Engineer: The target is the transcription factor Pcc1 from Oxymonadida: MEITCDISVDTKNNEDAVILQRALSVDPDLFPQQSSRLLTTNNNQLLIHFRAISAKNLRVNVSGFMDLLALSLQALALADKMQ
The starting binder is a nanobody, numbered sequentially rather than by an antibody scheme: QVQLVESGGGLVQAGGSLRLSCAASGSISSIAAMGWYRQAPGKQRDFLAVILEAGMTKYADSVKGRFTISRDNAKNTAYLQMNSLKVEDTAVYYCAAAIDYYSEPDYWGQGTQVTVSS

In silico complex, binder last:
Amino acid sequence: MEITCDISVDTKNNEDAVILQRALSVDPDLFPQQSSRLLTTNNNQLLIHFRAISAKNLRVNVSGFMDLLALSLQALALADKMQ
Amino acid sequence: QVQLVESGGGLVQAGGSLRLSCAASGSISSIAAMGWYRQAPGKQRDFLAVILEAGMTKYADSVKGRFTISRDNAKNTAYLQMNSLKVEDTAVYYCAAAIDYYSEPDYWGQGTQVTVSS
Repeated sequence: MEITCDISVDTKNNEDAVILQRALSVDPDLFPQQSSRLLTTNNNQLLIHFRAISAKNLRVNVSGFMDLLALSLQALALADKMQ
Repeated sequence: QVQLVESGGGLVQAGGSLRLSCAASGSISSIAAMGWYRQAPGKQRDFLAVILEAGMTKYADSVKGRFTISRDNAKNTAYLQMNSLKVEDTAVYYCAAAIDYYSEPDYWGQGTQVTVSS
């Protein structure tokens, strides 16, 4: 039994989508049988597909990802201010 | 309260390489971002590269593939590795730092001269 979640993040340009993909892909899935995530880019979007065996595992994976995403977006905003 | 000192500039032949360093000192616990810039005589200061505390980097299109920014957080030092140097890279190179994620860079170094001869 598999539960899925899809998240789409709009970015200013393709470069930012790729930067986010790289930053958020650093950690490997430790328990791929229980949950996993797949990150792809499409133009100015970062697309994240989550798979989990339970709602609890999905919530934990998505919640941890959202924390990392918030930090990465804050970093990207600061990088733009440095330009 | 924070001081930035650039080093590693000098004279180099076209096609050569240089590594610049920017050491931060003073009353600091961490530095959110460090960046490199350059200014040739009579021109506006150009952004080159930035590196964030966690390692995210961004580059100006003009230097992608030739320049690499890195940092050593334990030493509060940023580096700019410059390869395949061209005469048009001749400029004074400046380091800047932002101490948090909400400020613009408020701390600047004095600059170091890089001269590329053909």
How does it sit?

Analyst: Every structure and binding effect here is computed; no binder has been made or tested. The nanobody lies along a target helix, gathering A33, V50, L52, M56, Y101 and P105 around the target's A75, L78, A79 and M82. Framework residues Y37 and F47 also meet M82. Binder K58 forms salt bridges with target D16 and D80, close to the like-charged K12.

Engineer: Each round mutates the best design so far, the parent. Which way do L52V and P105H shift affinity?

Analyst: Upward, by prediction, so both carry forward. In CDR2, the shorter V52 keeps target A75 and A79 but lets go of L78. In CDR3, H105 still rests against target M82 and adds a hydrogen bond to its backbone, which proline cannot donate. That may offset binder Y102 losing its bonds to target Q74 and K81, though neither mutation is isolated.

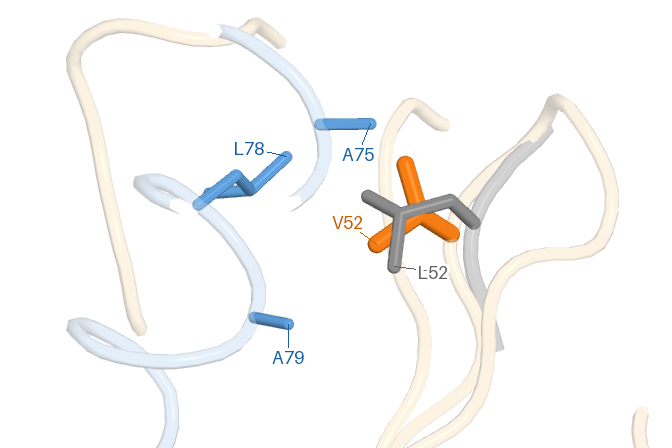
L52V beside target A75, L78 and A79, with the old side chain gray, the new one orange and target residues blue. Only one of the repeated predictions is pictured each time, with dashes for its possible hydrogen bonds; the text follows the consensus of the predictions, so the two can differ.

Engineer: Verdict on A33G with Y101F?

Analyst: Neutral in the model, so the parent stays. Glycine in CDR1 gives up most contact with target L78 and M82, while binder V52 reaches L78. F101 preserves the tyrosine's contacts with target Q74, A75 and L78, suggesting the hydroxyl is dispensable.

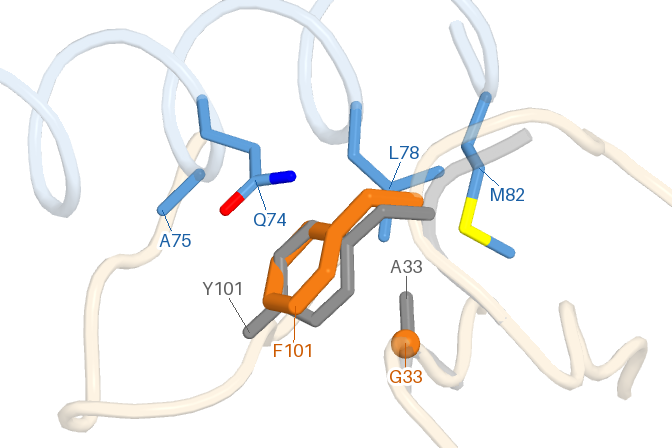
Y101F and A33G with target Q74, A75, L78 and M82.

Engineer: Rate A33V, Y102A, S103R and E104N: do they help, hurt or neither?

Analyst: They are predicted to hurt badly, leaving no reliable binding arrangement. Valine may crowd the spot where A33 meets target L78 and M82, and R103 brings positive charge near target K81. The blame cannot be divided.

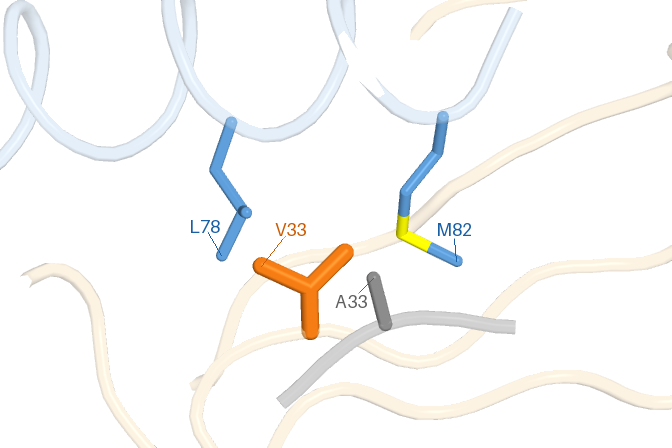
A33V with target L78 and M82.

Engineer: Say we introduce Y59H and A98V. Gain, loss or no real change?

Analyst: A predicted loss. Position 59 only grazes target E15 either way. A98 in CDR3 sits against target M82, whereas valine loses that contact and merely brushes L78. Binder Y101 and E104 lose their holds on target K81, so the branched side chain may displace the loop.

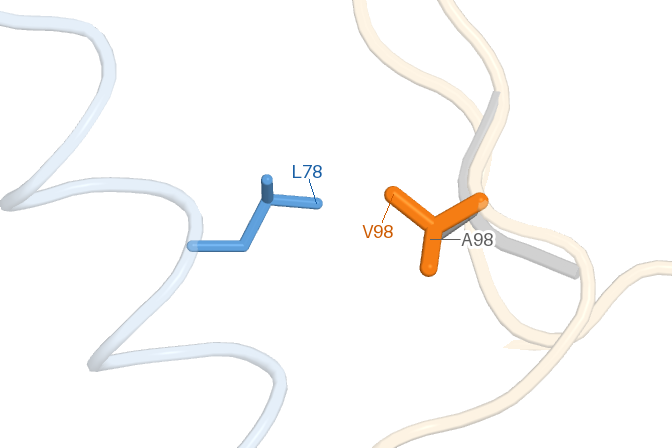
A98V near target L78, with the parent laid onto the variant's pose.

Engineer: Where do A32G and G35D send affinity?

Analyst: Sharply downward, the model suggests, and it cannot place the binder with confidence. These CDR1 positions only skim target L78 and M82. Aspartate may bury a charge near the methionine, while glycine could loosen the loop.

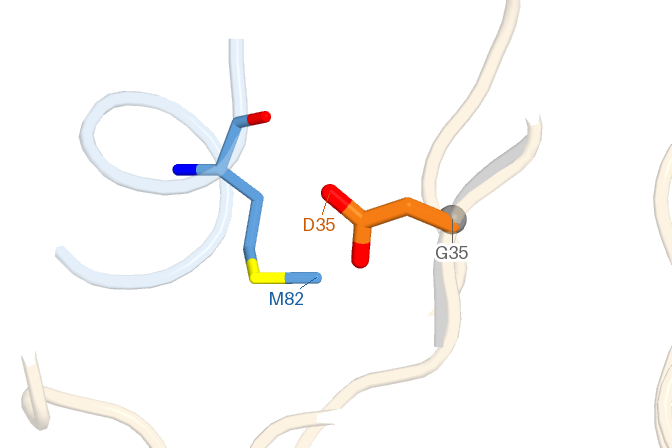
G35D near target M82, overlaid on the parent's pose.

Engineer: What about K58G, A96I, D100T and Y101H?

Analyst: Strongly detrimental by prediction, with no trustworthy complex. Glycine removes K58's salt bridges to target D16 and D80, and histidine puts a more polar ring against target A75 and L78. Both are likelier suspects than the marginal contacts at 96 and 100.

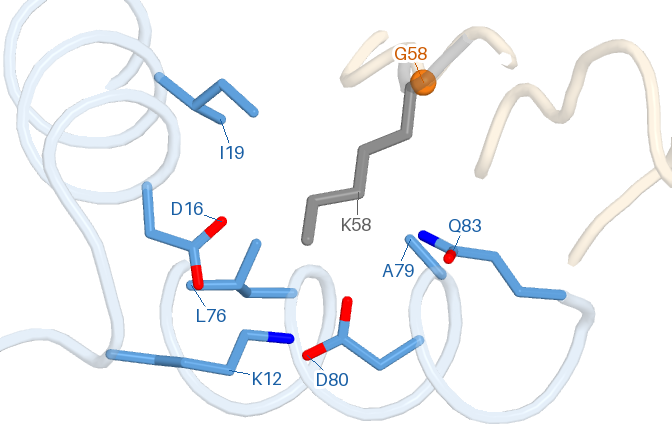
K58G amid target K12, D16, I19 and D80, overlaid on the parent's pose.

Engineer: Do M34K and Y101N help or hurt?

Analyst: They likely hurt. N101 hydrogen-bonds to the backbone of target Q74 and L78 but covers less of the helix, and binder H105 loses target M82. Polar bonds may be a poor substitute for the ring. K34 hardly meets the target, though it could disturb the nanobody's core.

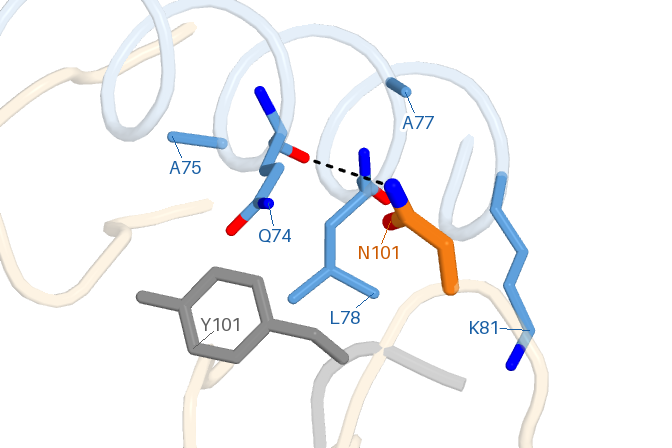
Y101N with target Q74, A75, L78 and K81.

Engineer: Suppose we make A54L and S103D. Gain or loss?

Analyst: A predicted gain, and this becomes the parent. A54 in CDR2 has no lasting contact, but leucine reaches target L71 and S72, and binder M56 adds target A23. D103 stays peripheral. The wider hydrophobic footprint is the plausible cause, although the mutations come together.

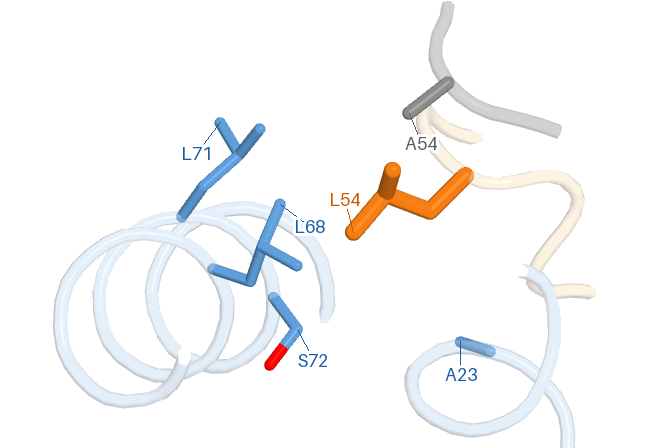
A54L with target A23, L68, L71 and S72.

Engineer: Which direction for E104T and H105V?

Analyst: Neither; affinity is likely unchanged, and the parent stands. T104 keeps target K81, but both positions loosen their hold on M82. Binder Y101 regains a backbone hydrogen bond to K81, perhaps compensating.

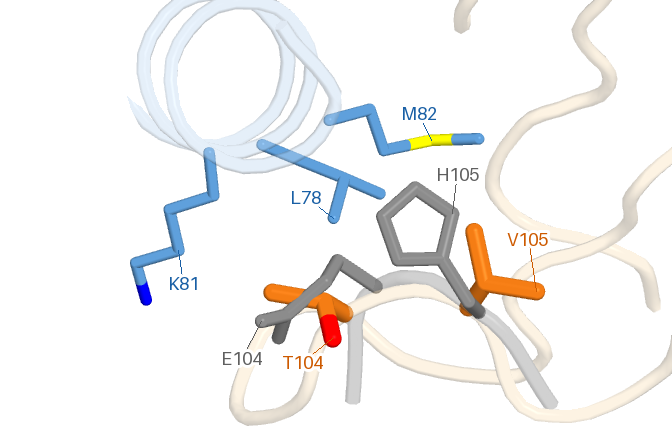
E104T and H105V with target L78, K81 and M82.

Engineer: Your verdict on V52L, L54D, M56S and K58R?

Analyst: Very detrimental, with no dependable fit predicted. L52 is the starting residue, and arginine retains the positive charge. More suspect are aspartate beside target L71 and serine replacing the long methionine that spans target I19, A23 and L76.

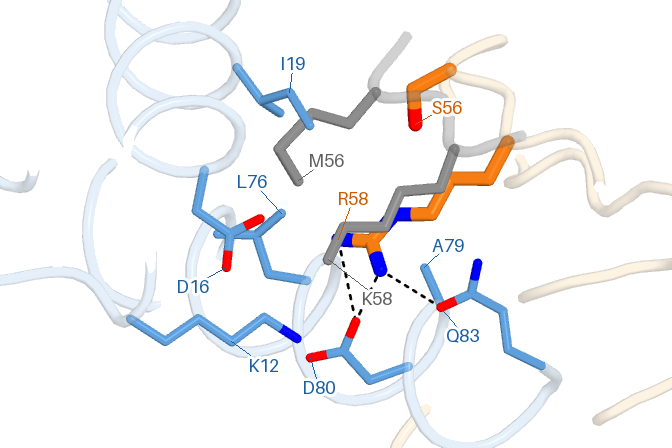
K58R and M56S with target D16, I19, L76 and D80.

Engineer: How do L54N and Y101D rate?

Analyst: They hurt predicted binding. N54 abandons target L71 and S72, and D101 gives up the ring's close fit against Q74, A75 and L78. Both put polar groups where nonpolar surface seems preferred, and binder K58's added contacts with target L76 and A79 apparently cannot repay that.

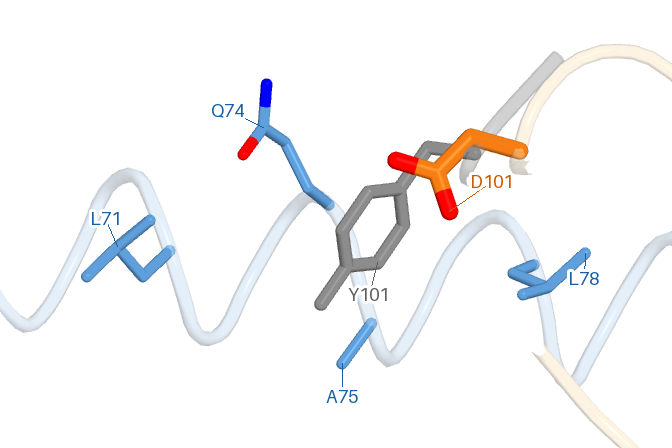
Y101D with target L71, Q74, A75 and L78.

Engineer: If we build in M56R, T57A, E104G and H105E, what happens to binding?

Analyst: A large predicted loss, and the docking becomes uncertain. Arginine brings charge to the greasy patch around target I19 and L76, glutamate does so at M82, and G104 has no side chain for K81. T57 is only a fringe contact. No single culprit is established.

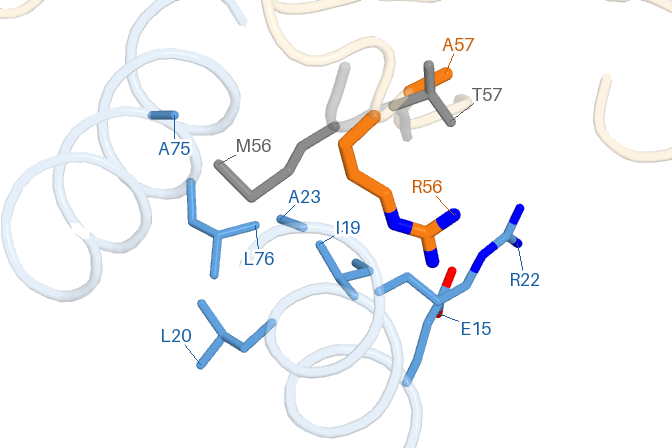
M56R and T57A with target I19, A23, A75 and L76.

Engineer: Do A96S and Y102G move affinity up or down?

Analyst: Neither way, by prediction, so we keep the parent. These CDR3 positions scarcely reach target M82 and K81, before or after. Even a whole aromatic ring seems expendable when it covers so little.

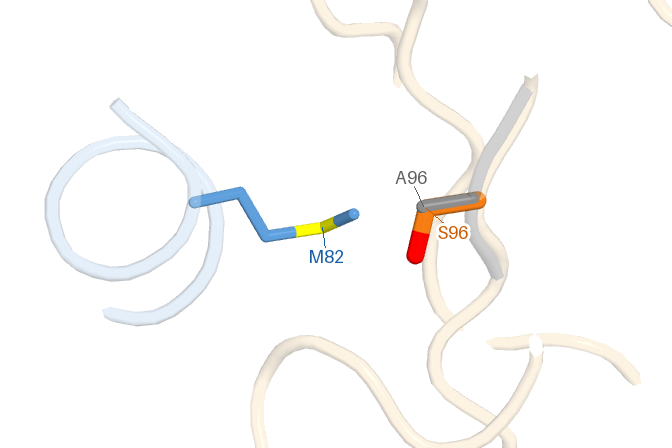
A96S near target M82.

Engineer: How would you judge V52G, Y101D, D103E and H105M?

Analyst: Highly detrimental in the model, which finds no convincing placement. Glycine strips the side chain from target A75 and A79, while aspartate again replaces the ring over L78. Losing both probably matters more than lengthening the peripheral acid at 103 or replacing H105 against target M82.

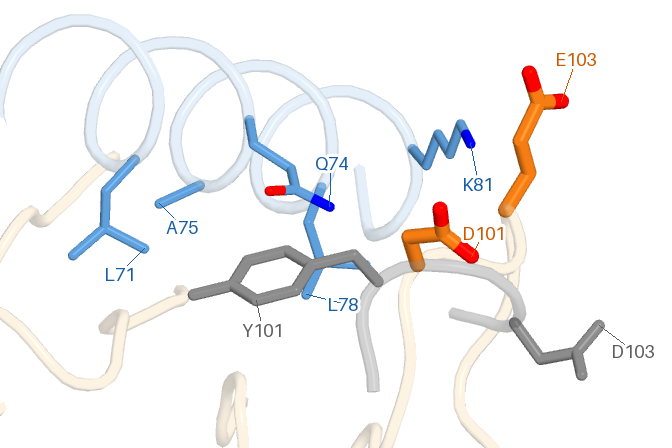
Y101D and D103E near target Q74, A75, L78 and K81, overlaid on the parent's pose.

Engineer: Help, hurt or neutral for V52W, M56W, K58V and Y101N?

Analyst: They are expected to hurt severely; the complex cannot be modelled reliably. Two tryptophans may overfill the space around target A75. Meanwhile valine cannot form salt bridges with target D16 and D80, and asparagine removes the ring at 101.

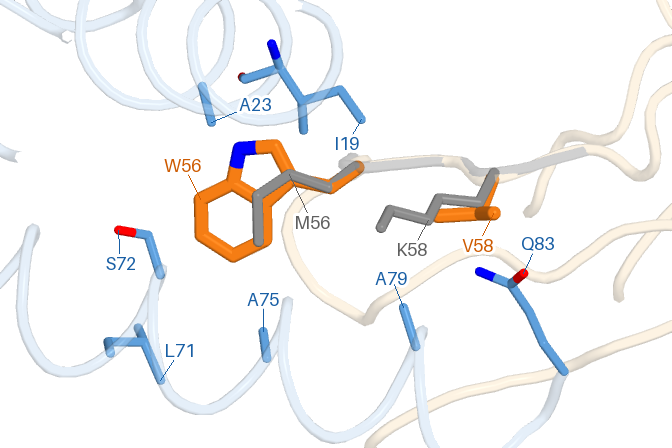
M56W and K58V near target I19, A23, A75 and A79, overlaid on the parent's pose.

Engineer: Say we combine A33G, E53I, Y101F and E104G. Gain, loss or neither?

Analyst: A computed gain, and all four enter the parent. E53 in CDR2 only brushes target L71 and A75, whereas isoleucine settles against both. F101 also reaches L71 and makes a backbone hydrogen bond to target K81. Both glycines shed contacts. Since A33G with Y101F was neutral earlier, I53's nonpolar fit is an attractive explanation, but G104 or the changed surroundings could contribute.

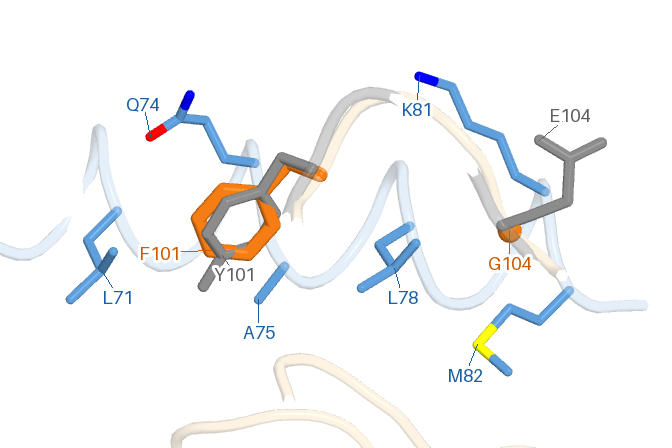
Y101F and E104G with target L71, Q74, A75, L78, K81 and M82.

Engineer: Predict the direction for G33T and L54F.

Analyst: Steeply downward, most likely, and the binder shifts position. F54 reaches target A23 and L24 but leaves S72, while T33 makes only glancing contacts. Binder Y37 loses its hydrogen bond to target M82, and binder D61 approaches the like-charged target E15. Extra bulk at either site may push the interface out of register.

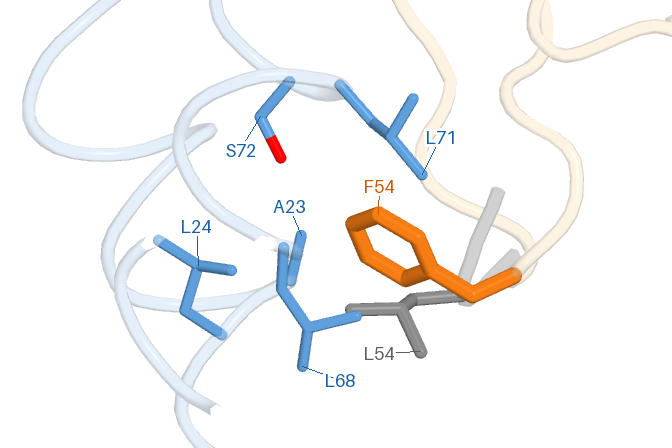
L54F with target A23, L24, L68, L71 and S72, with the parent laid onto the variant's pose.

Engineer: And the verdict on V50L with G104H?

Analyst: Detrimental, by prediction. L50 in CDR2 keeps target A79 but trades M82 for Q83, and binder F47 and A98 lose M82 too. H104 meets target K81, yet binder F101's bond there disappears. The larger side chains seem to disturb the cradle around the methionine.

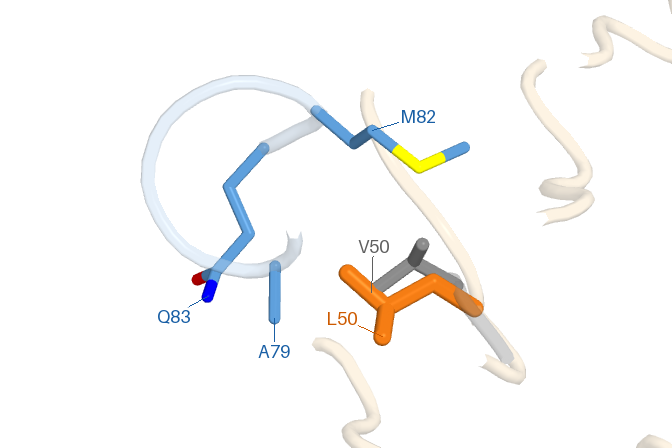
V50L with target A79, M82 and Q83.

Engineer: Rate I28V, I99T, Y102D and H105P.

Analyst: Neutral for predicted binding, so none is kept. Positions 28 and 99 make no sustained target contact. P105 still touches target M82 without the hydrogen bond, and binder F101 loses target L71. D102's new backbone bond to target K81 may balance this.

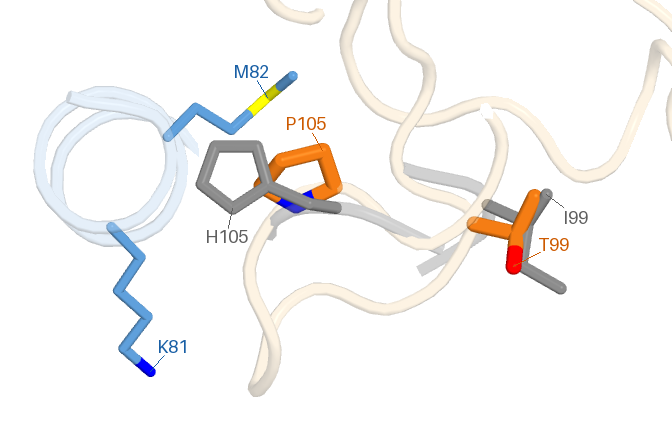
H105P and I99T with target K81 and M82.

Engineer: Which design comes out best overall?

Analyst: The one carrying A33G, L52V, E53I, A54L, Y101F, S103D, E104G and P105H. It is predicted to bind far better than the start, with a confidently modelled interface: QVQLVESGGGLVQAGGSLRLSCAASGSISSIAGMGWYRQAPGKQRDFLAVIVILGMTKYADSVKGRFTISRDNAKNTAYLQMNSLKVEDTAVYYCAAAIDFYDGHDYWGQGTQVTVSS

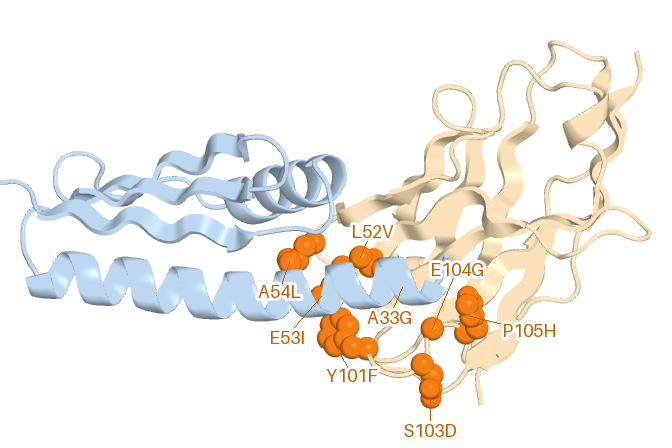
The whole final complex, target pale blue and binder pale orange, with side chains that differ from the start as orange spheres.

Engineer: So what does this target want from a binder?

Analyst: The predictions favor a continuous nonpolar surface along its helix. Binder V52 covers target A75, L78 and A79, while I53 and L54 extend the coverage toward L71 and L68. The flexible M56 bridges to target I19 and A23, and an aromatic ring at 101 lies over Q74, A75 and L78.

Target M82 is held by binder Y37, F47, V50, A98 and H105, although the histidine appears replaceable. Binder K58 supplies a positive charge for target D16 and D80, while positions 28, 96, 99 and 102 tolerate at least some changes.

The predictions disfavor small polar or charged replacements at 54, 56 and 101, charge at 35, and added bulk at 33, 50 and 98. Because the mutations come in groups, these preferences are inferences, but they point toward extending hydrophobic contact at the edge without crowding target L78 and M82.